Side-chain substitutions in a minibinder against a cofactor biosynthesis protein

The target is a dinitrogenase iron-molybdenum cofactor biosynthesis domain-containing protein from an Ignavibacteriales bacterium: MNQRIAVAIEELPGNIYVVAENFSRCSKFVVCEINSKKIVVQKETYFNPLNGHQKSQSQLPGYINQFDVDYIIAGVMDKKTLSNFHQFRINVITAPKLQFKDALEQFLFGKLNRYVEKIEEDN

The starting binder has 89 residues: MRMREILRRNPWLDREQRAYLRLIANLARQGEVETASRVGADLLERNRPLLEELEEILVNYIAGYFPDPRDRREFRRAVRRAAERIRRQ

Here is the predicted structure of the unmutated complex.
Amino acid sequence: MNQRIAVAIEELPGNIYVVAENFSRCSKFVVCEINSKKIVVQKETYFNPLNGHQKSQSQLPGYINQFDVDYIIAGVMDKKTLSNFHQFRINVITAPKLQFKDALEQFLFGKLNRYVEKIEEDN
Amino acid sequence: MRMREILRRNPWLDREQRAYLRLIANLARQGEVETASRVGADLLERNRPLLEELEEILVNYIAGYFPDPRDRREFRRAVRRAAERIRRQ
């Protein structure tokens, strides 16, 4: 079975896609389908329909779920949004500020970390 | 009308258009009329060749997901205004 991932990106000058540092401010999602040989066999880019509506960020997991993804590579997000991704069984991988191609490569080779929701309690 | 029936009656909808409609319906169920209206207008703007078809879906079916009739009327008004603005372009 092929694997599907979303990458929450922001576009820098020169048409450079980077993983958005703040998930609610990402401008687009790149959805990739990857076969068992780690080859990207399909790639599509979608606008973030809630760009500019930061308080509605928690609605994005349901929207992204419509693209049948197993993972999302993203930056910082609020706890409600993280919880909603988990309820849809979408694994959240943290990779803020990496260029898209670097984030994708590191993901494919297992180098990226899962998003940890309890960071403020690790004093 | 249930979302599955709306989608079945409109098989010409592509994946992104269907995802937008589901998002708008979810926002409507939560009473988020301003955000739902803005997402609806964005859907129309990005899909001008299908303006009439999408406006009809939003006004006649998606608006019904708002529990409050005042929100339904506000959403319908906003969608119609957006469609008229787009037609004048």

The target site combines a helix (Q59, Y63, Q66, F67), strands (R4, Y46, F47) and loops (P49, L50, H53, S56, D68), mixing aromatic and aliphatic surfaces with polar groups. The binder meets it with helices 2 and 3. All structures and binding effects here are computed, and only experiments could confirm them.

In each round, a script makes substitutions in the best binder so far, called the parent sequence. They are carried forward only where stated.

1. Q: Binder R22 in helix 2 hydrogen-bonds to and rests against target Q66, while T35 in helix 3 lies against target H53. What does R22K + T35I do? A: Predicted binding is about the same. K22 preserves the Q66 contacts, suggesting that another long hydrogen-bond donor can serve here. I35 only grazes target L50, H53 and S56.

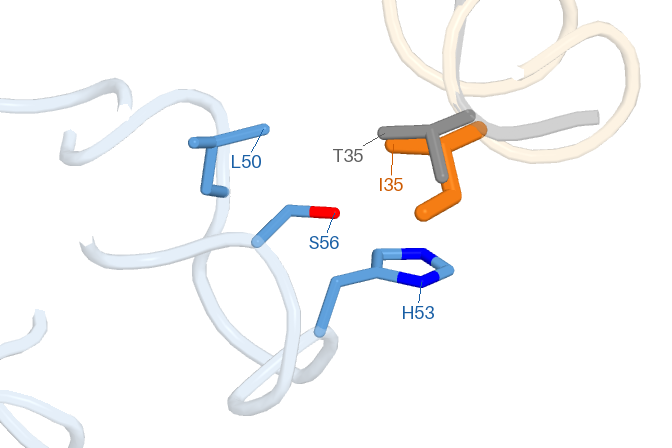
T35I is shown near target L50, H53 and S56, with the old side chain gray, the new one orange and target residues blue. Dashes in these pictures mark polar contacts in a single prediction; some don't hold up in repeat predictions, and the text doesn't count them.

2. Q: Binder L27 in helix 2 brushes target L50 and Q59, and R46 in helix 3 leans on target F47. How does L27K + R46Y fare? A: Predicted binding is much weaker, and the binder cannot be placed reliably. A charge near nonpolar L50 may be costly, or a rigid ring may fit poorly against F47, but the effects cannot be separated.

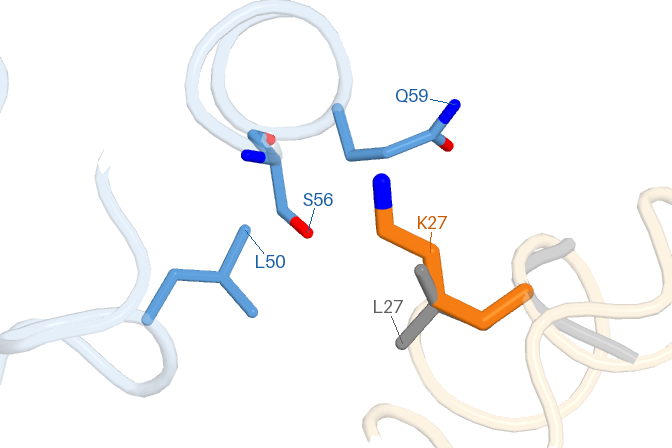
L27K is overlaid on the parent's pose beside target L50, S56 and Q59.

3. Q: Binder L23 in helix 2 nestles against target P49, L50 and Y63, a turn away from L27 and its light contacts. What follows from L23V + L27I? A: Predicted affinity decreases sharply, leaving no dependable bound arrangement. Both replacements are hydrophobic, but they branch near the backbone and suit a helix less well than leucine. Valine may also be too short to reach the patch.

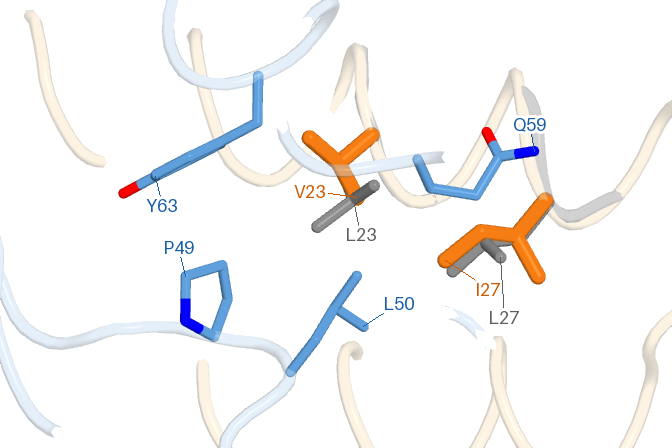
L23V + L27I is overlaid on the parent's pose with target P49, L50, Q59 and Y63.

4. Q: Binder L23 covers that same patch, and R38 in helix 3 lies along target H53. What is the effect of L23P + R38K? A: The pair is expected to hurt greatly, and the binder's placement becomes uncertain. Proline is the likelier cause because it lacks the backbone hydrogen-bond donor that a helix needs, although R38K is not tested alone.

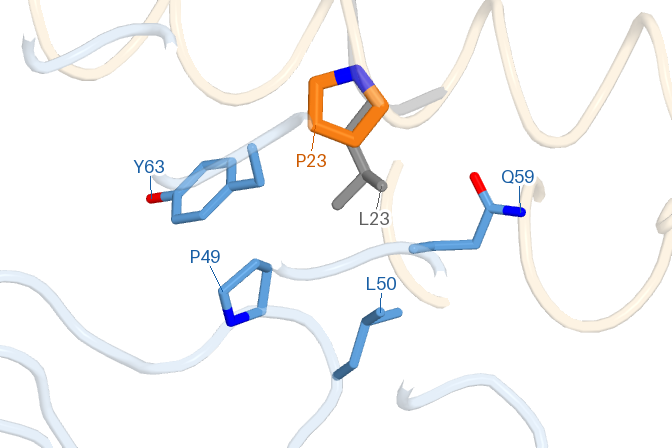
L23P is overlaid on the parent's pose near target P49, L50, Q59 and Y63.

5. Q: Binder W12 sits in a loop and has no lasting contact with the target. Does W12H change anything? A: Predicted affinity is essentially unchanged. Histidine also stays clear of the target, so the large tryptophan ring appears unnecessary for the interface.

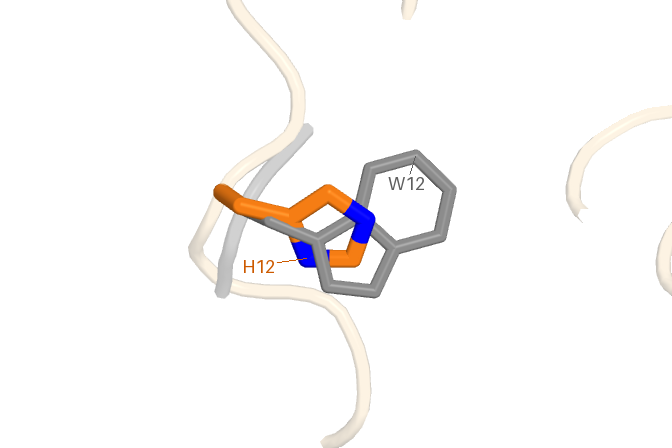
W12H is shown with no target residue close enough to draw.

6. Q: Binder V39 in helix 3 lightly touches target P49 and L50. What happens with V39Y? A: Predicted binding is far weaker, and no reliable complex emerges. Light contact need not mean spare room: a tyrosine ring may crowd the target loop or disturb the binder's own helices.

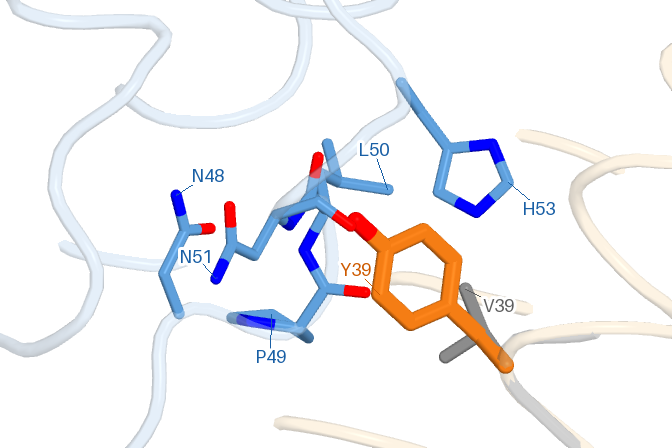
V39Y is overlaid on the parent's pose beside target N48, P49, L50, N51 and H53.

7. Q: Binder T35 rests against target H53. How does T35V compare? A: Predicted binding is stronger, and T35V enters the parent sequence. V35 keeps the H53 contact. Valine has nearly the shape of threonine with a methyl in place of the hydroxyl, so it probably offers the ring a less polar surface without needing more space.

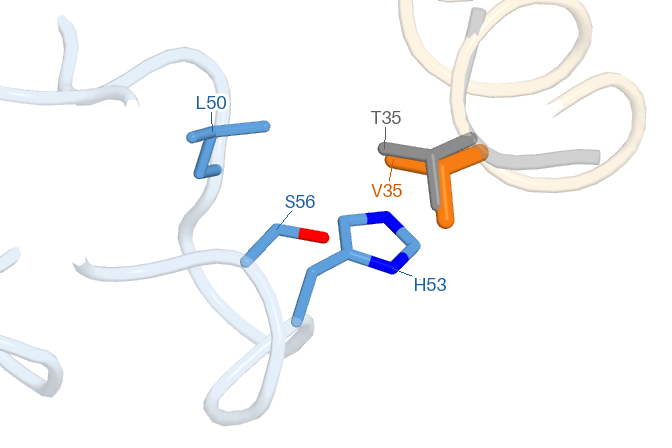
T35V is shown with target L50, H53 and S56.

8. Q: Binder E32 is a loop residue with no persistent target partner. What does E32D do? A: Predicted affinity holds about level. The shorter aspartate keeps the negative charge and just reaches target S56, a contact apparently too slight to matter.

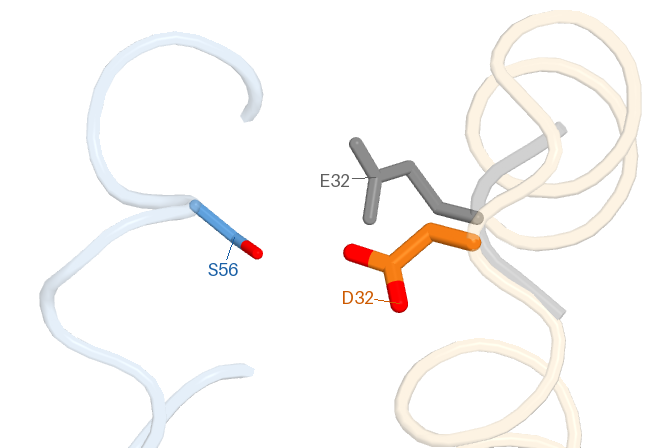
E32D is shown beside target S56.

9. Q: Binder E53 in helix 4 does not consistently meet the target. What comes of E53Q? A: The substitution is expected to have little effect on affinity. Glutamine finds no target partner either, which probably explains why removing this charge is tolerated.

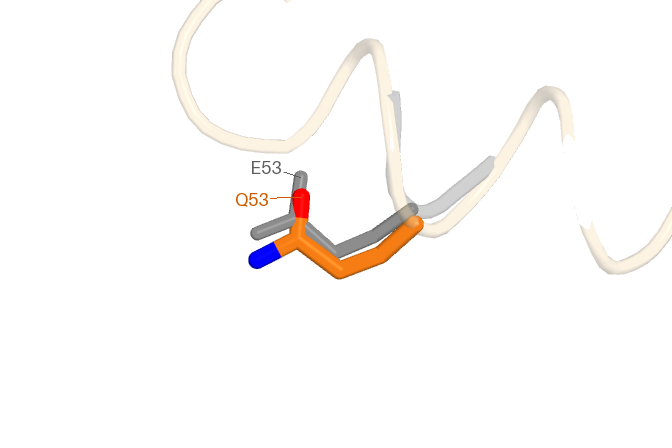
E53Q is shown with no target residue within drawing distance.

10. Q: Binder M3 in helix 1 makes no regular target contact, while V35 sits against target H53. How does M3L + V35L fare? A: Predicted affinity decreases. L35 contacts target L50 as well as H53, and binder L27 settles against target Q59, but binder L23 loses its packing against target Y63. The longer side chain at 35 may shift the binder unfavorably despite the added contacts, though M3L could contribute.

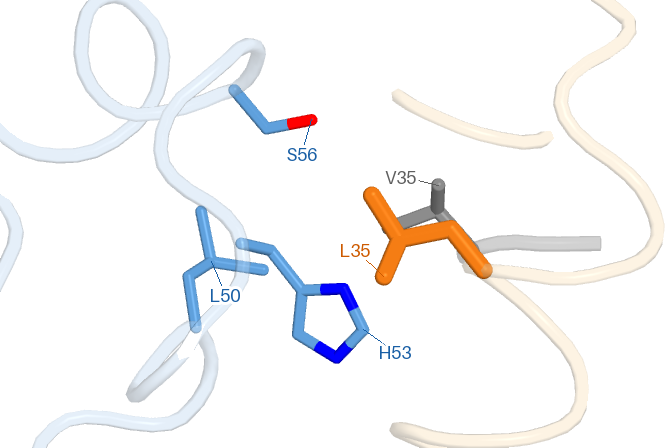
V35L is shown with target L50, H53 and S56.

11. Q: Binder R22 hydrogen-bonds to target Q66, and L23 sits on the patch around target P49 and L50. What does R22L + L23K bring? A: It is expected to reduce affinity greatly, and the binder has no trustworthy position. Leucine cannot supply the side-chain hydrogen bond, and lysine brings charge to a nonpolar surface. Either or both could be responsible.

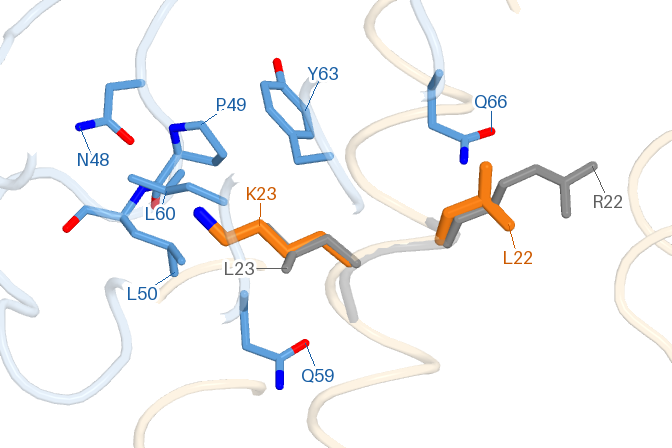
R22L + L23K is overlaid on the parent's pose near target residues including P49, L50, Y63 and Q66.

12. Q: With binder R22 engaging target Q66 and V39 skimming target P49 and L50, what does R22V + V39F do? A: Predicted binding is much weaker, with the bound arrangement unresolved. Phenylalanine may crowd the loop, as proposed for tyrosine in round 6, while valine at 22 gives up a hydrogen-bond donor.

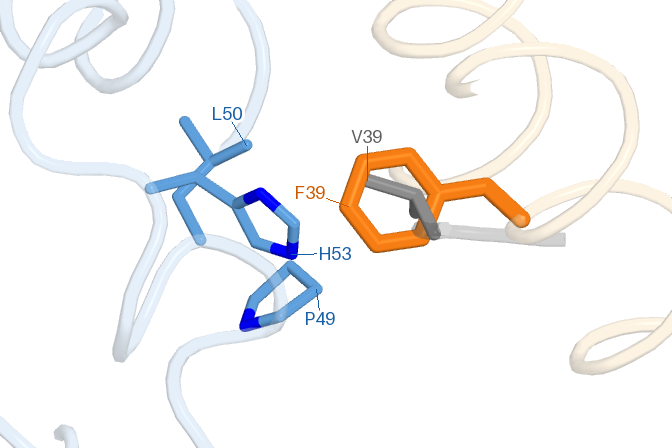
V39F is shown with target P49, L50 and H53.

13. Q: Binder R38 lies along target H53, while the binder's own E53 has no stable target contact. What is the result of R38A + E53Q? A: Predicted affinity increases, and both substitutions join T35V in the parent sequence. A38 only brushes target H53, and binder Q53 stays off the interface. Because E53Q alone is neutral in round 9, R38A probably drives the gain. Alanine may relieve crowding or favor the helix, but the contacts do not establish why.

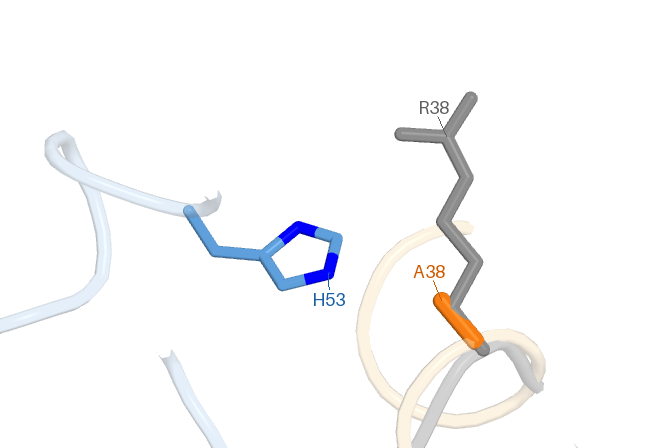
R38A is shown beside target H53.

14. Q: Binder S37 in helix 3 has no sustained contact with the target. Does S37A matter? A: Predicted binding stays about the same. A37 does not engage the target either, and any benefit from alanine's preference for helices seems too small to show.

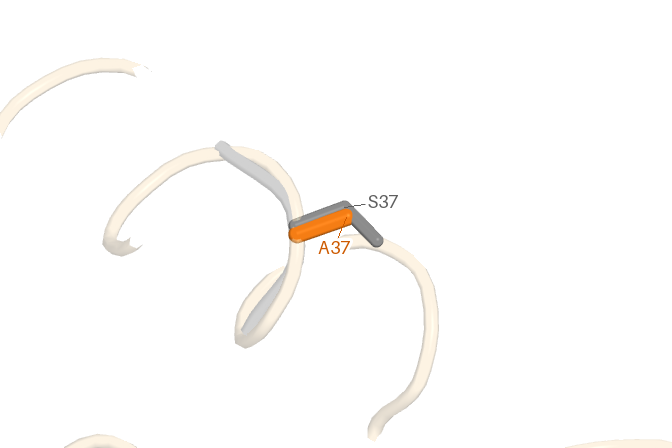
S37A is shown with no target residue near enough to include.

15. Q: Binder R15 in helix 2 forms a salt bridge with target D68, rests on F67 and now hydrogen-bonds to the Q66 backbone, but also lies near positively charged target R4. What does R15M do? A: Predicted affinity is little changed. M15 retains only the F67 packing. Relief from repulsion by R4 may offset the lost polar interactions.

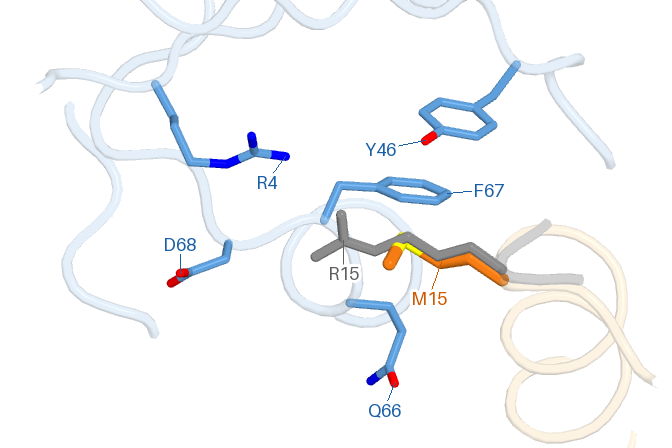
R15M is shown with target R4, Y46, Q66, F67 and D68.

16. Q: Binder E16 in helix 2 lies against target Y46 and hydrogen-bonds to the backbone of target F47. How does E16L compare? A: Predicted affinity decreases greatly. L16 contacts target Y46 and Y63, but the F47 hydrogen bond disappears. Binder R15 also loses its bond to the target Q66 backbone, and binder A19 its contact with target F67. Glutamate probably helps position helix 2 in a way that nonpolar contact cannot replace.

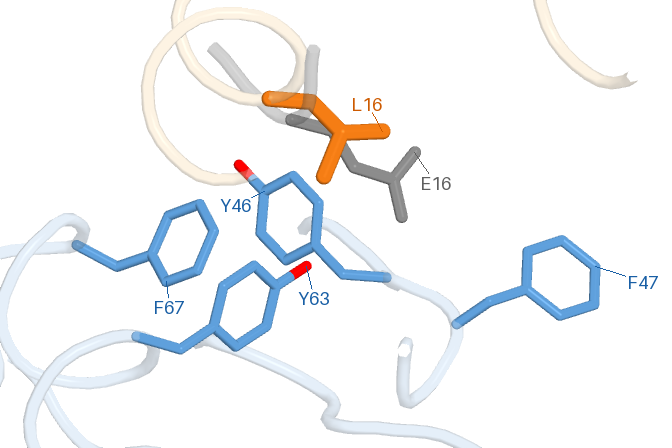
E16L is shown with target Y46, F47, Y63 and F67.

17. Q: Binder R46 leans on the ring of target F47. What follows from R46L? A: Predicted binding is weaker. L46 still meets F47, but binder R15 and E16 lose their hydrogen bonds to the target backbone at Q66 and F47, respectively. Arginine's long, flexible chain may let it reach the ring without displacing helix 2.

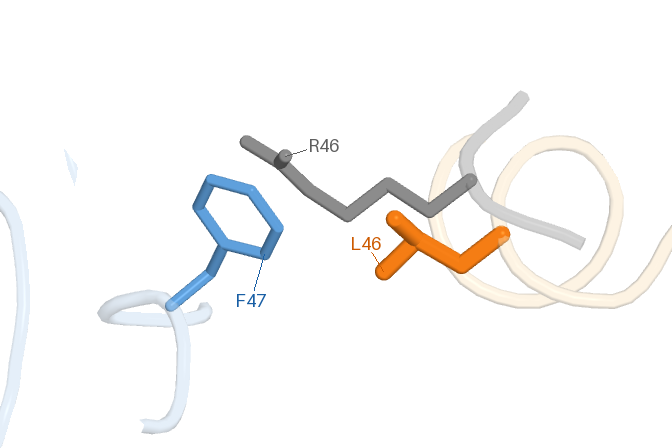
R46L is shown beside target F47.

18. Q: Binder V39 grazes target P49 and L50, and R46 covers target F47. What happens with V39R + R46I? A: The pair is expected to hurt severely, and the complex cannot be modelled with confidence. Arginine puts bulk and charge beside a nonpolar loop segment, while isoleucine may share leucine's drawback at 46. Their separate contributions are unknown.

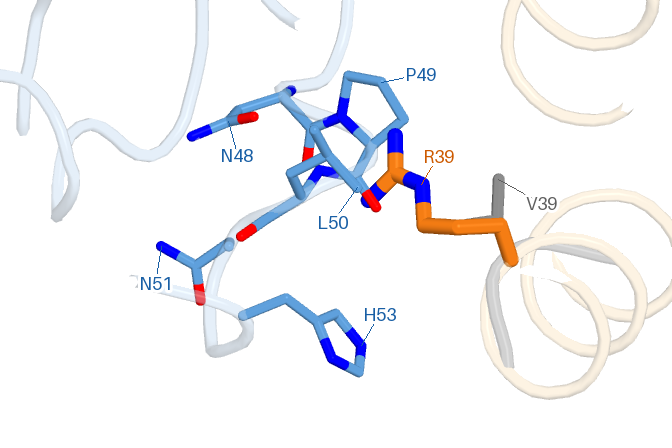
V39R is overlaid on the parent's pose beside target N48, P49, L50, N51 and H53.

19. Q: Binder R15 engages target Q66, F67 and D68, and A19 in helix 2 tucks against target Y63, Q66 and F67. What does R15Y + A19L do? A: Predicted binding is much weaker. Y15 contacts target Y46 and F67 and keeps the Q66 backbone bond, but loses the salt bridge. L19 keeps alanine's partners, yet binder Y20 no longer packs against target Y63, nor binder R22 against target Q66. Leucine may wedge the helix outward, though tyrosine could share the blame.

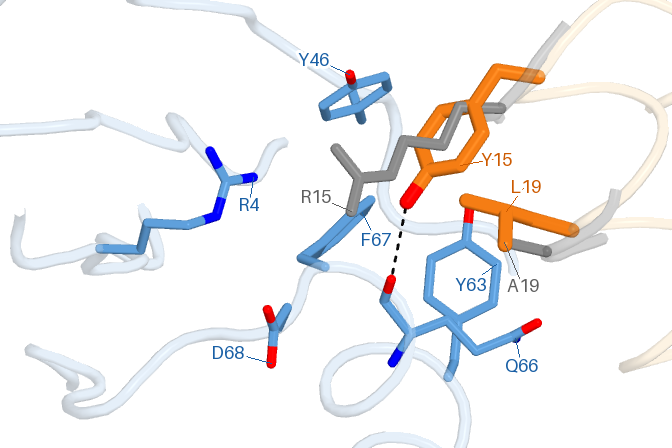
R15Y + A19L is shown with target R4, Y46, Y63, Q66, F67 and D68.

The best design overall carries T35V + R38A + E53Q and has stronger predicted binding than the start: MRMREILRRNPWLDREQRAYLRLIANLARQGEVEVASAVGADLLERNRPLLEQLEEILVNYIAGYFPDPRDRREFRRAVRRAAERIRRQ

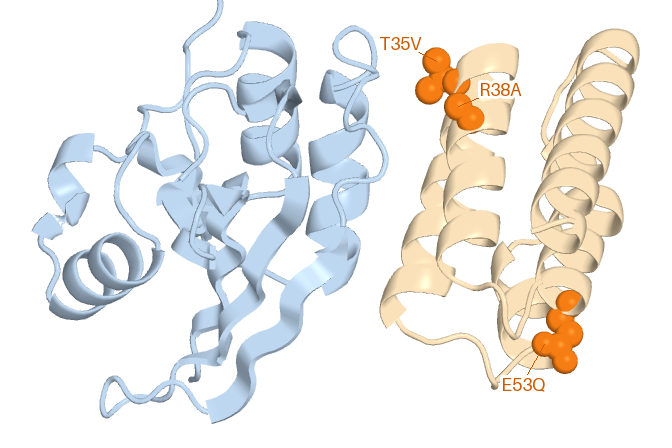
The final complex shows the target in pale blue and the binder in pale orange, with side chains that differ from the start as orange spheres.

The predictions favor a binder whose helix 2 carries most of the interface. They support keeping E16 to hydrogen-bond to the target F47 backbone, a small A19 against target Y63, Q66 and F67, and a long hydrogen-bond donor at 22 for target Q66. Binder Y20 covers target P49 and Y63, and L23 supplies a nonpolar surface for target P49 and L50. Position 15 accepts arginine or methionine against target F67. The evidence at 19, 22 and 23 comes only from paired substitutions, and Y20 is never varied.

On helix 3, the predictions favor compact side chains facing the target loop from P49 to H53: valine at 35, alanine at 38 and valine at 39. Arginine is preferred to leucine at 46, beside target F47. The substitutions tried singly at binder positions 12, 32, 37 and 53 make little predicted difference.

The clearest things to avoid are a bulky side chain at 39 and the loss of hydrogen bonding at 16. The paired results also argue against enlarging A19 or giving position 23 a shorter, charged or helix-breaking residue.